# Fitting a minibinder to a DUF2452 protein

The site on this DUF2452 domain-containing protein from Betaproteobacteria posed a mixed chemical problem: methionines and aromatic rings lay among charged and polar groups. A binder had to cover greasy surface while leaving those groups with water or a hydrogen-bonding partner.

Target sequence: MRIEDTDPARHAGIEYPMEVGAPVFAPIKVLEEKDKAVNVARQNAKLEYDRIMEQAEVLMKQARSLQARLDATEMVHSAKFSFNPLHGKTYHLYFDSRIGTNVLIQNGPDQWSCGIPDAWTYSMAVKKLGDSTWAIVEEDEVASSSLAVR

Starting 73-residue minibinder: SSEEERERALIRQFEKLMKFAYNARDPKLAARVMMNRAERNPWLSEAGKEEVRRIYEAALREIEEREAREAAQ

Computed backbone of the complex, before any changes:
Amino acid sequence: MRIEDTDPARHAGIEYPMEVGAPVFAPIKVLEEKDKAVNVARQNAKLEYDRIMEQAEVLMKQARSLQARLDATEMVHSAKFSFNPLHGKTYHLYFDSRIGTNVLIQNGPDQWSCGIPDAWTYSMAVKKLGDSTWAIVEEDEVASSSLAVR
Amino acid sequence: SSEEERERALIRQFEKLMKFAYNARDPKLAARVMMNRAERNPWLSEAGKEEVRRIYEAALREIEEREAREAAQ
């Protein structure tokens, strides 16, 4: 005779201690609710952490943008040019290997009829801002245009 | 010599430009553009080209790690 017939209630072995419902159900139900609460708390903490990290990413992008503007301003100030750059206008930096410094030029890399001078290496496009600092011009995929000029 | 000074200055220029690549809209593309410019530059010796390449390859690894961290958020 097999007790494995699917009715555990028919057999005396451990029926009643295992099936005493209210005390056993109450502790199990309480543990399940605590497990759910801990899982919810962990999910909420993860969501909050993710939101914090997303905000940090935005701030880091802003910091990197500011640093790039400062670095561009320093590079322009150390460059050679013989004209007075106009606010709002875009100019181009080329590194001149013969003199070891950048030169600021009106012409972009695709505006040379005979090509960029041999000793020069194109650096970047920069725009003079209203506060007389300089920003890198990335609009129109300047890096992609530089690839095409090459 | 003055040629060594010019080459050192040019390598420093590429190193400065690498920092702008970190902040570019497409940092990997920007870094690859600069690596190609270095490889074609007649004012860099083969040792100088290798030095610039090492700088930019390290930067590319850092950019890829940063992008992986940001994508995992």
């Amino acid at each position: 005779m097999r007790i494995e017939d699917t009715d555990p209630a028919r057999h005396a072995g451990i029926e009643y201690p295992m099936e005493v419902g209210a005390p056993v159900f109450a502790p199990i139900k309480v543990l399940e609710e605590k497990d759910k609460a801990v899982n919810v708390a962990r999910q909420n903490a993860k969501l909050e952490y993710d939101r914090i990290m997303e905000q940090a990413e935005v701030l880091m992008k802003q910091a990197r943008s500011l640093q790039a503007r400062l670095d561009a301003t320093e590079m322009v100030h150390s460059a050679k040019f013989s004209f007075n750059p106009l606010h709002g206008k875009t100019y181009h930096l080329y590194f001149d290997s013969r003199i070891g410094t950048n030169v600021l030029i009106q012409n972009g890399p695709d505006q040379w009829s005979c090509g960029i001078p041999d000793a020069w290496t194109y650096s970047m496009a920069v725009k003079k801002l209203g506060d007389s600092t300089w920003a890198i011009v990335e609009e129109d995929e300047v890096a992609s245009s530089s690839l095409a000029v090459r | 010599s003055s040629e060594e000074e010019r080459e050192r200055a040019l390598i420093r220029q590429f190193e400065k430009l690498m920092k702008f690549a970190y902040n570019a809209r497409d940092p990997k593309l920007a870094a690859r553009v600069m690596m190609n410019r270095a490889e074609r530059n007649p004012w860099l010796s083969e040792a100088g080209k290798e030095e610039v390449r090492r700088i930019y390859e390290a930067a590319l690894r850092e950019i890829e790690e940063r992008e992986a961290r940001e994508a995992a958020q």

All structures and binding outcomes here were computed, not measured.

## Trial 1: F14L/Y22L

The F14L/Y22L variant was predicted to bind far worse than the start, which remained the working design. In the binder's first helix, Phe14 had rested on target Thr121, while Tyr22 only grazed target Arg64. The variant had no reliable placement, so blaming the lost Phe14 ring was only an inference.

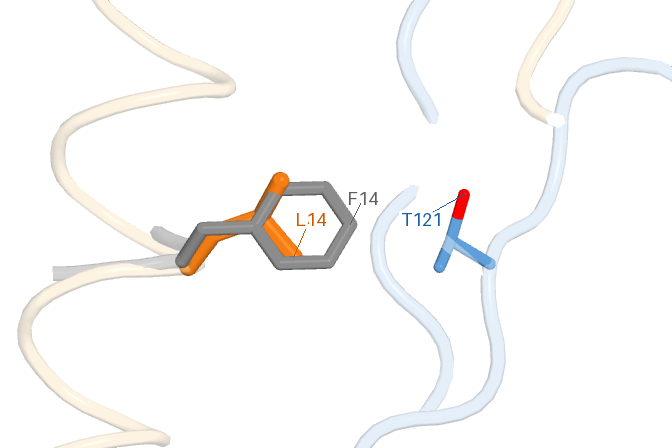
F14L overlaid on the earlier pose near target Thr121, with the old side chain gray, the new one orange and target residues blue. The close-ups each come from a single predicted structure, whose polar contacts are dashed; the text follows the consensus of the predictions, so the two can differ.

## Trial 2: Q13M/E70D

Q13M/E70D came out far behind the working design in the prediction. Binder Gln13 had lain against target Phe95 and hydrogen-bonded to Asn102 and Ser123, bonds methionine could hardly replace. Binder Asp70 kept the negative charge that had sat near target Glu57. No dependable complex emerged.

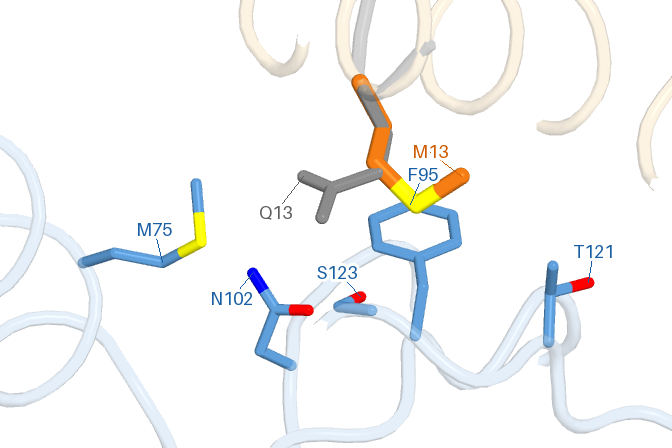
Q13M on the earlier pose, with target Phe95, Asn102 and Ser123.

## Trial 3: Q13V/R66D

For Q13V/R66D, predicted binding was much lower. Reversing binder Arg66's charge beside target Arg64 might have relieved repulsion, but valine lacked binder Gln13's reach and amide. With the docking uncertain, neither effect could be confirmed.

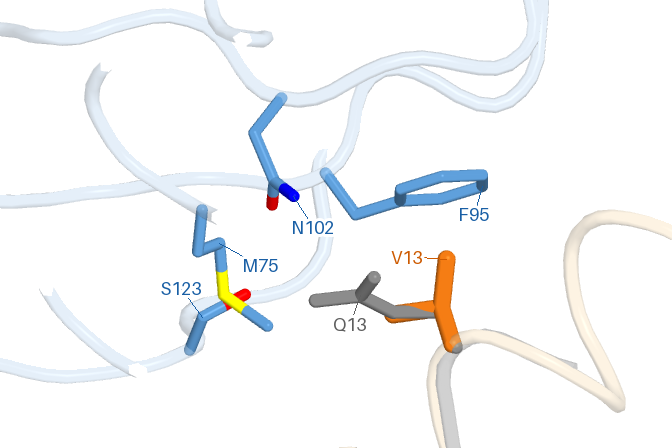
Q13V on the earlier pose, with target Met75, Phe95, Asn102 and Ser123.

## Trial 4: L10P/E70M

Modelled binding after L10P/E70M was sharply reduced, with no trustworthy pose. Binder Leu10 had touched target Phe95, and proline, lacking a backbone NH, probably disturbed the first helix. That could have masked any benefit from removing the charge beside target Glu57.

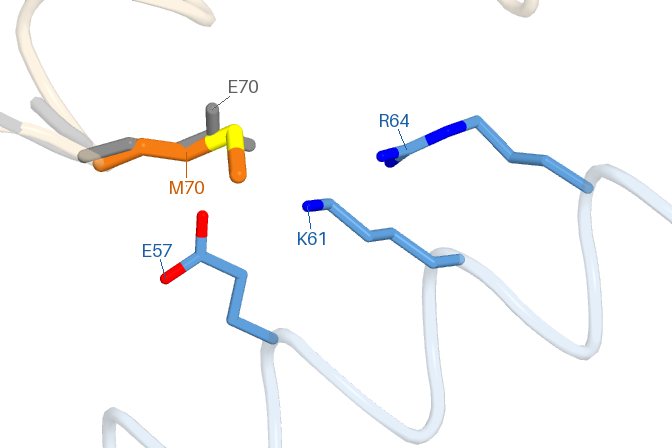
E70M on the earlier pose, with target Glu57, Lys61 and Arg64.

## Trial 5: W43N/E70W

The W43N/E70W variant was predicted to bind better and became the working design. Where binder Glu70 had faced a like charge, Trp70 spread across target Met53, Ala56, Glu57 and Met60, a largely nonpolar helical patch suited to a broad ring.

In the binder's loop, Asn43 gave up tryptophan's packing against target Ser97, Arg98 and Ala119 but still hydrogen-bonded to the Asp118 backbone. The new ring offered a plausible explanation, although neither edit was isolated.

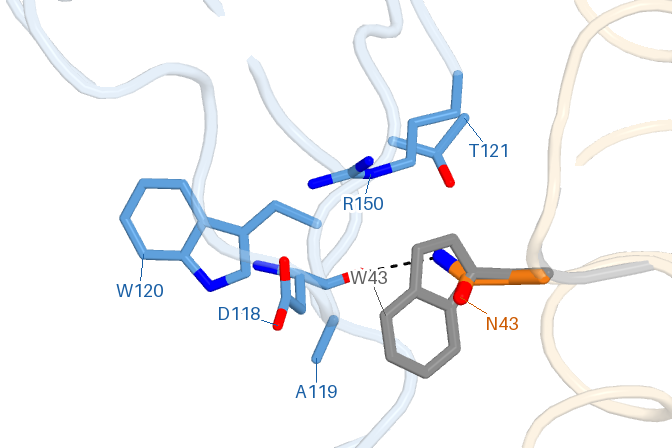
W43N with the old binder laid onto the new pose, near target Asp118, Ala119 and Thr121.

## Trial 6: F20I/M34F

F20I/M34F finished ahead of the working design in the prediction, and both edits were carried forward. Binder Ile20 kept contact with target Met75 and Met124 while exchanging Asp71 for Ile136, a better chemical match for a hydrocarbon. Binder Phe34 brushed target Ser123 and Met124, whereas methionine had made no lasting contact. Either edit could have improved the fit.

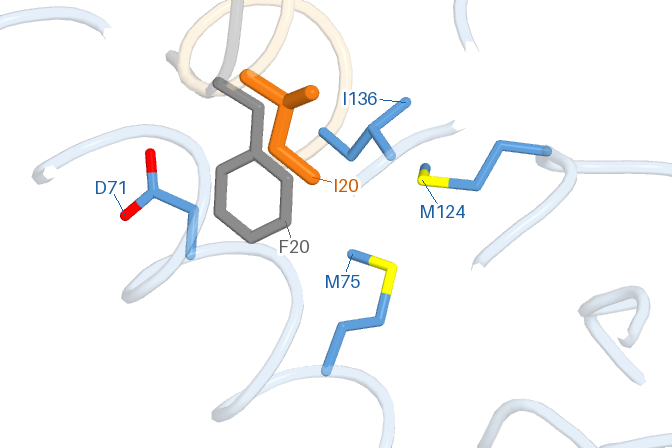
F20I among target Asp71, Met75, Met124 and Ile136.

## Trial 7: A24V/R37M

For A24V/R37M, computed binding was far lower, without a credible pose. Binder Arg37 had leaned on target Tyr122 and Arg150 and hydrogen-bonded to the Ser123 backbone, which methionine's side chain could not do. Valine may also have strained the loop where binder Ala24's backbone had bonded to target Arg64.

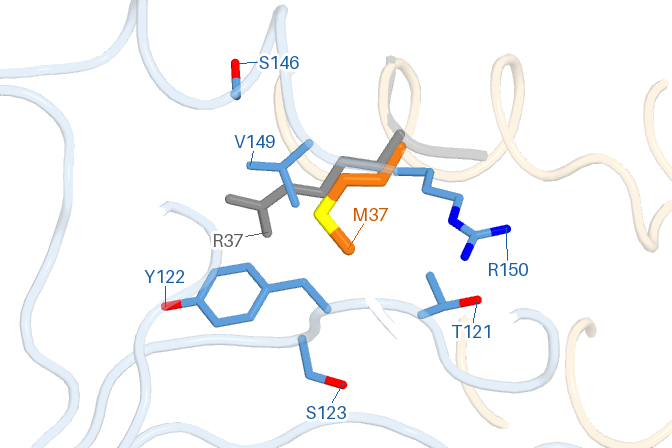
R37M on the earlier pose, with target Tyr122, Ser123 and Arg150.

## Trial 8: L10A/R37K

Predicted binding after L10A/R37K was reduced. Binder Leu10 had covered target Phe95 and Ser97, but alanine scarcely reached Phe95. Binder Lys37 kept the bond to target Ser123 and formed a salt bridge with Glu139, yet lost the packing against Tyr122 and Arg150. The charge pair apparently did not repay the lost packing.

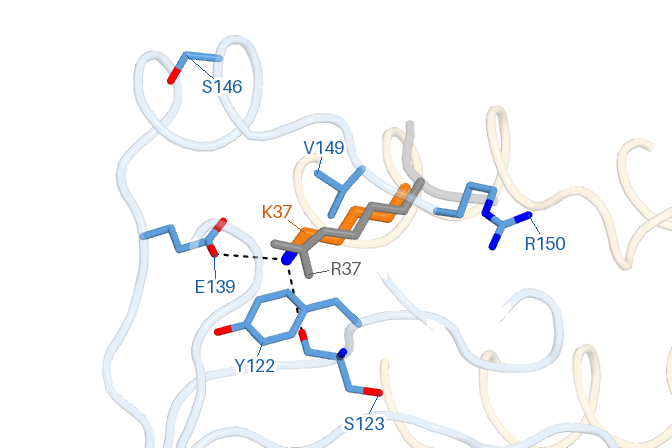
R37K near target Tyr122, Ser123, Glu139 and Arg150.

## Trial 9: R37H/Q73H

The R37H/Q73H variant was predicted to bind far worse. Binder Arg37's contacts disappeared, as did binder Gln73's with target Met53. Neither histidine engaged the target steadily, and the binder shifted position. Histidine was probably too short to stand in for arginine.

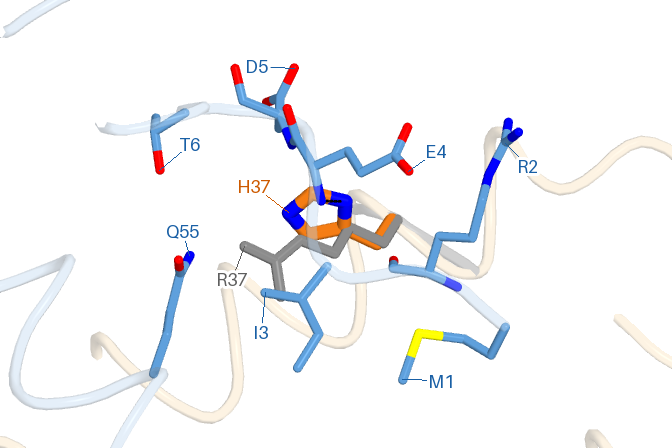
R37H with the old binder laid onto the new pose, near target Met1 through Thr6 and Gln55.

## Trial 10: A9I/Q13Y

A9I/Q13Y fell behind the working design in the prediction. Binder Ile9 still touched target Phe95, while binder Tyr13 preserved glutamine's partners, including the hydrogen bonds, and added target Met75. The contacts did not explain the loss.

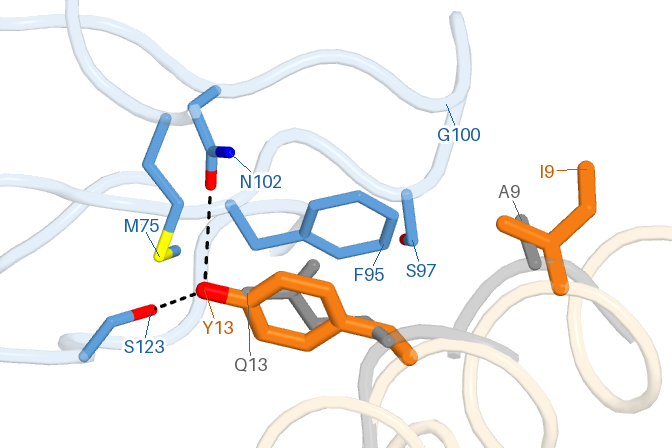
Q13Y and A9I near target Met75, Phe95, Asn102 and Ser123.

## Trial 11: A9V/W70Y

For A9V/W70Y, expected binding was lower. Binder Tyr70 retained only target Met60 from tryptophan's patch, suggesting that the smaller ring covered too little. Binder Val9 stayed against target Phe95, but binder Gln13 lost its bond to target Ser123, another possible cost.

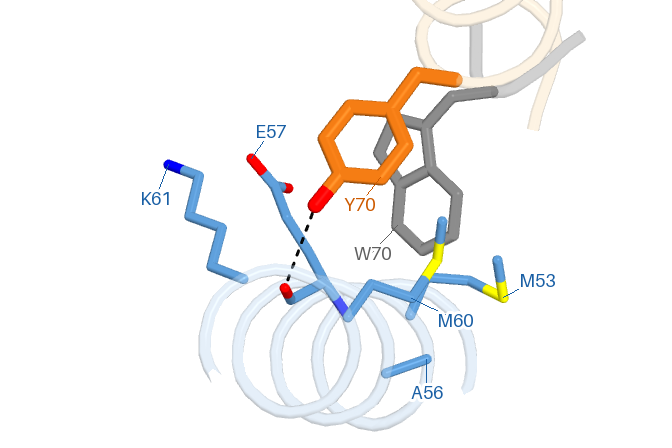
W70Y beside target Met53, Ala56, Glu57 and Met60.

## Trial 12: N41S/A59L

Modelled binding after N41S/A59L was improved, and both edits joined the working design. Binder Ser41 kept asparagine's hydrogen bond to target Thr121 and also nestled against it. Binder Leu10 and Phe14 gained contact with that threonine too, so the shorter side chain may have allowed a closer approach.

Binder Arg6 also left the like-charged target Arg98. Binder position 59 had no stable target contact before or after, so any contribution from leucine was presumably indirect.

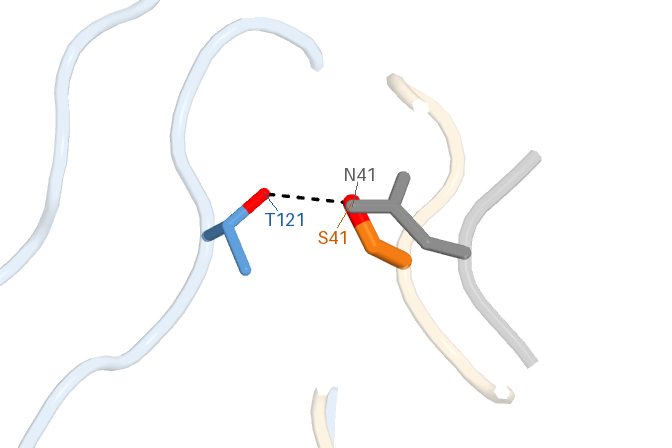
N41S beside target Thr121.

## Trial 13: A9I/N43K

The A9I/N43K variant was predicted to bind far worse and could not be placed reliably. By now binder Asn43 hydrogen-bonded to target Thr121 and the backbones of Asp118 and Ala119, a compact network that a long lysine seemed unlikely to reproduce. Binder Ile9 may also have crowded target Phe95.

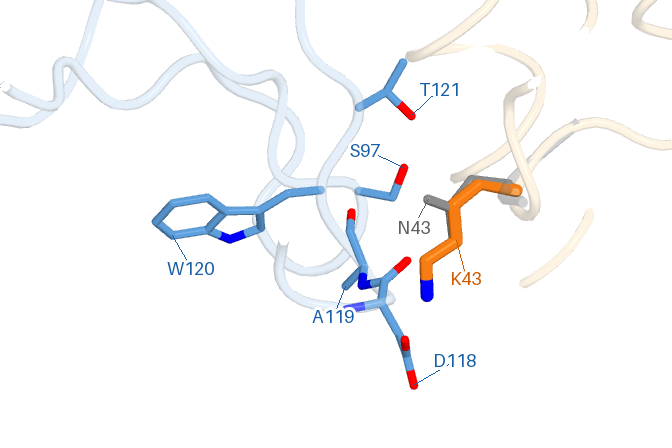
N43K on the earlier pose, with target Asp118, Ala119 and Thr121.

## Trial 14: A9I/R32N

A9I/R32N landed far behind the working design in the prediction, with its docking unresolved. Neutral asparagine could not replace binder Arg32's salt bridge to target Glu141. Every variant enlarging binder Ala9 beside target Phe95 had fared worse, though always alongside another edit.

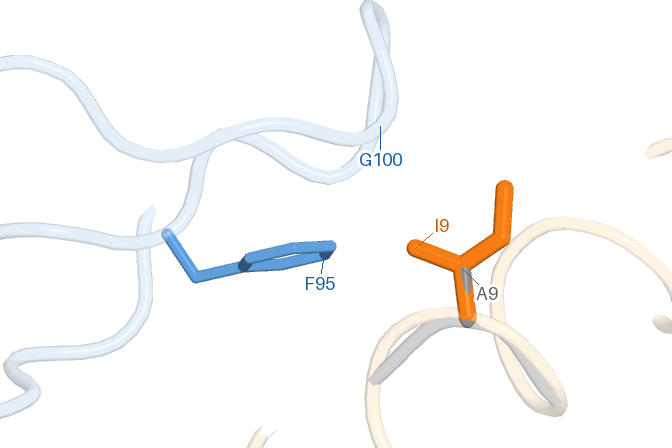
A9I on the earlier pose, with target Phe95 and Gly100.

## Trial 15: F14M/Q73P

For F14M/Q73P, computed binding was much lower, and no convincing complex formed. Binder Phe14 had contacted target Thr121, and binder Gln73 target Met53. As with leucine earlier, methionine may have been a poor substitute for a flat ring, but the terminal proline could also have contributed.

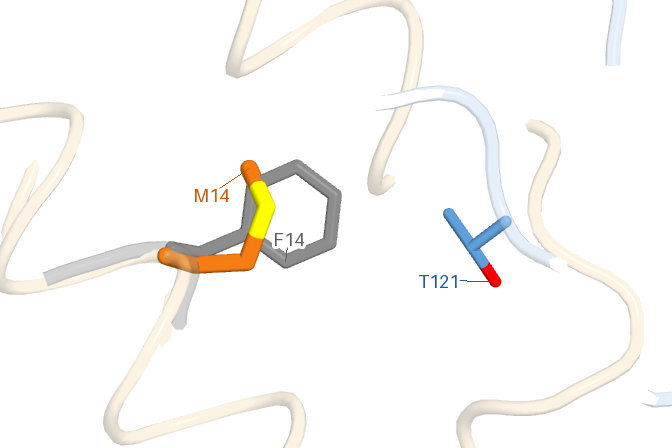
F14M on the earlier pose, with target Thr121.

## Trial 16: R32F/N43S

Predicted binding after R32F/N43S was greatly reduced. Binder Phe32 found nothing to replace the salt bridge with target Glu141. Binder Ser43 merely skimmed target Ser97, Asp118, Ala119 and Thr121, apparently too short to sustain asparagine's hydrogen bonds.

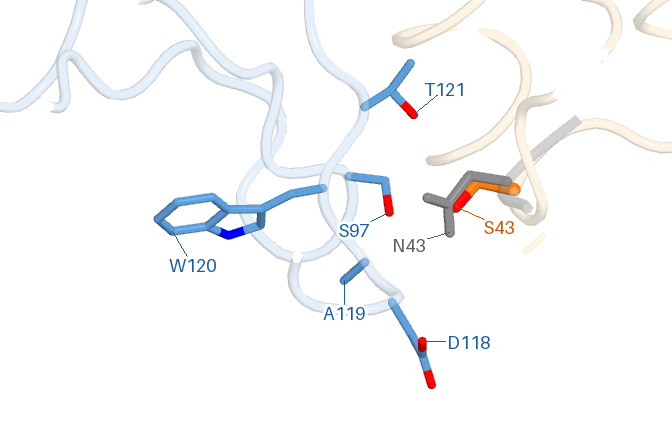
N43S near target Ser97, Asp118, Ala119 and Thr121.

## Trial 17: I20V/R37K

The I20V/R37K variant was predicted to bind far worse. One carbon smaller, binder Val20 kept target Asp71 but lost the hydrophobic Met124 and Ile136. Binder Lys37 only grazed target Tyr122 and Ser123, without arginine's backbone bond or its salt bridge to Glu139. Both shortenings plausibly mattered.

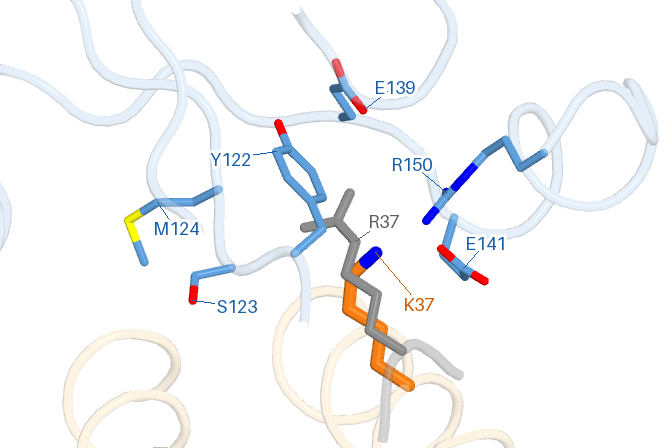
R37K near target Tyr122, Ser123 and Glu139.

## The final design

The best design came from trial 12 and carried F20I/M34F/N41S/W43N/A59L/E70W. It was predicted to bind far better than the start, with a confidently modelled interface.

Final sequence: SSEEERERALIRQFEKLMKIAYNARDPKLAARVFMNRAERSPNLSEAGKEEVRRIYEALLREIEEREARWAAQ

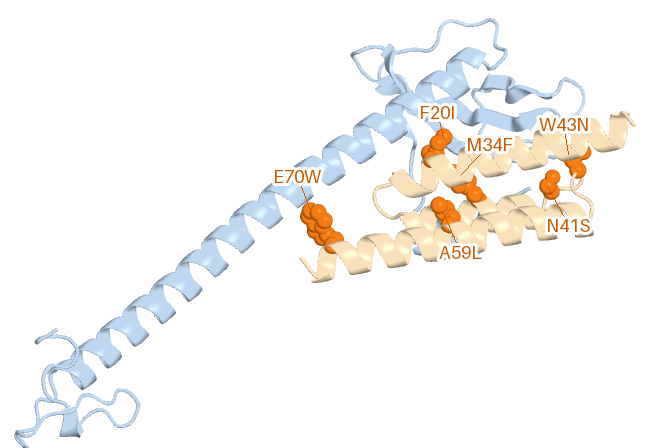
The final complex, with the target pale blue, the binder pale orange and side chains changed from the start as orange spheres.

## What this target wanted from a binder

Because edits came in pairs, preferences at single positions remained inferences. On the binder's first helix, the predictions favored a small Ala9, a nonpolar Leu10 and an aromatic Phe14 over target Phe95 and Thr121. Binder Gln13 supplied an amide for target Asn102 and Ser123, while binder Leu17 (never edited) and Ile20 covered target Met75, Met124 and Ile136.

On the second helix, they favored long, positive side chains: binder Arg32 for target Glu141, and binder Arg37 for target Tyr122, Ser123 and Glu139. The following loop did best with compact hydrogen-bonding residues, binder Ser41 and Asn43, against target Thr121 and the nearby backbone. On the third helix, binder Trp70 provided a broad ring for the patch between target Met53 and Met60.

The predictions argued against proline within the first helix, extra bulk at binder position 9, an acid facing target Glu57, and replacing Gln13, Arg37 or Asn43 in the binder. Even conservative swaps to valine at binder position 20, lysine at 37 or tyrosine at 70 accompanied lost packing and weaker predicted binding.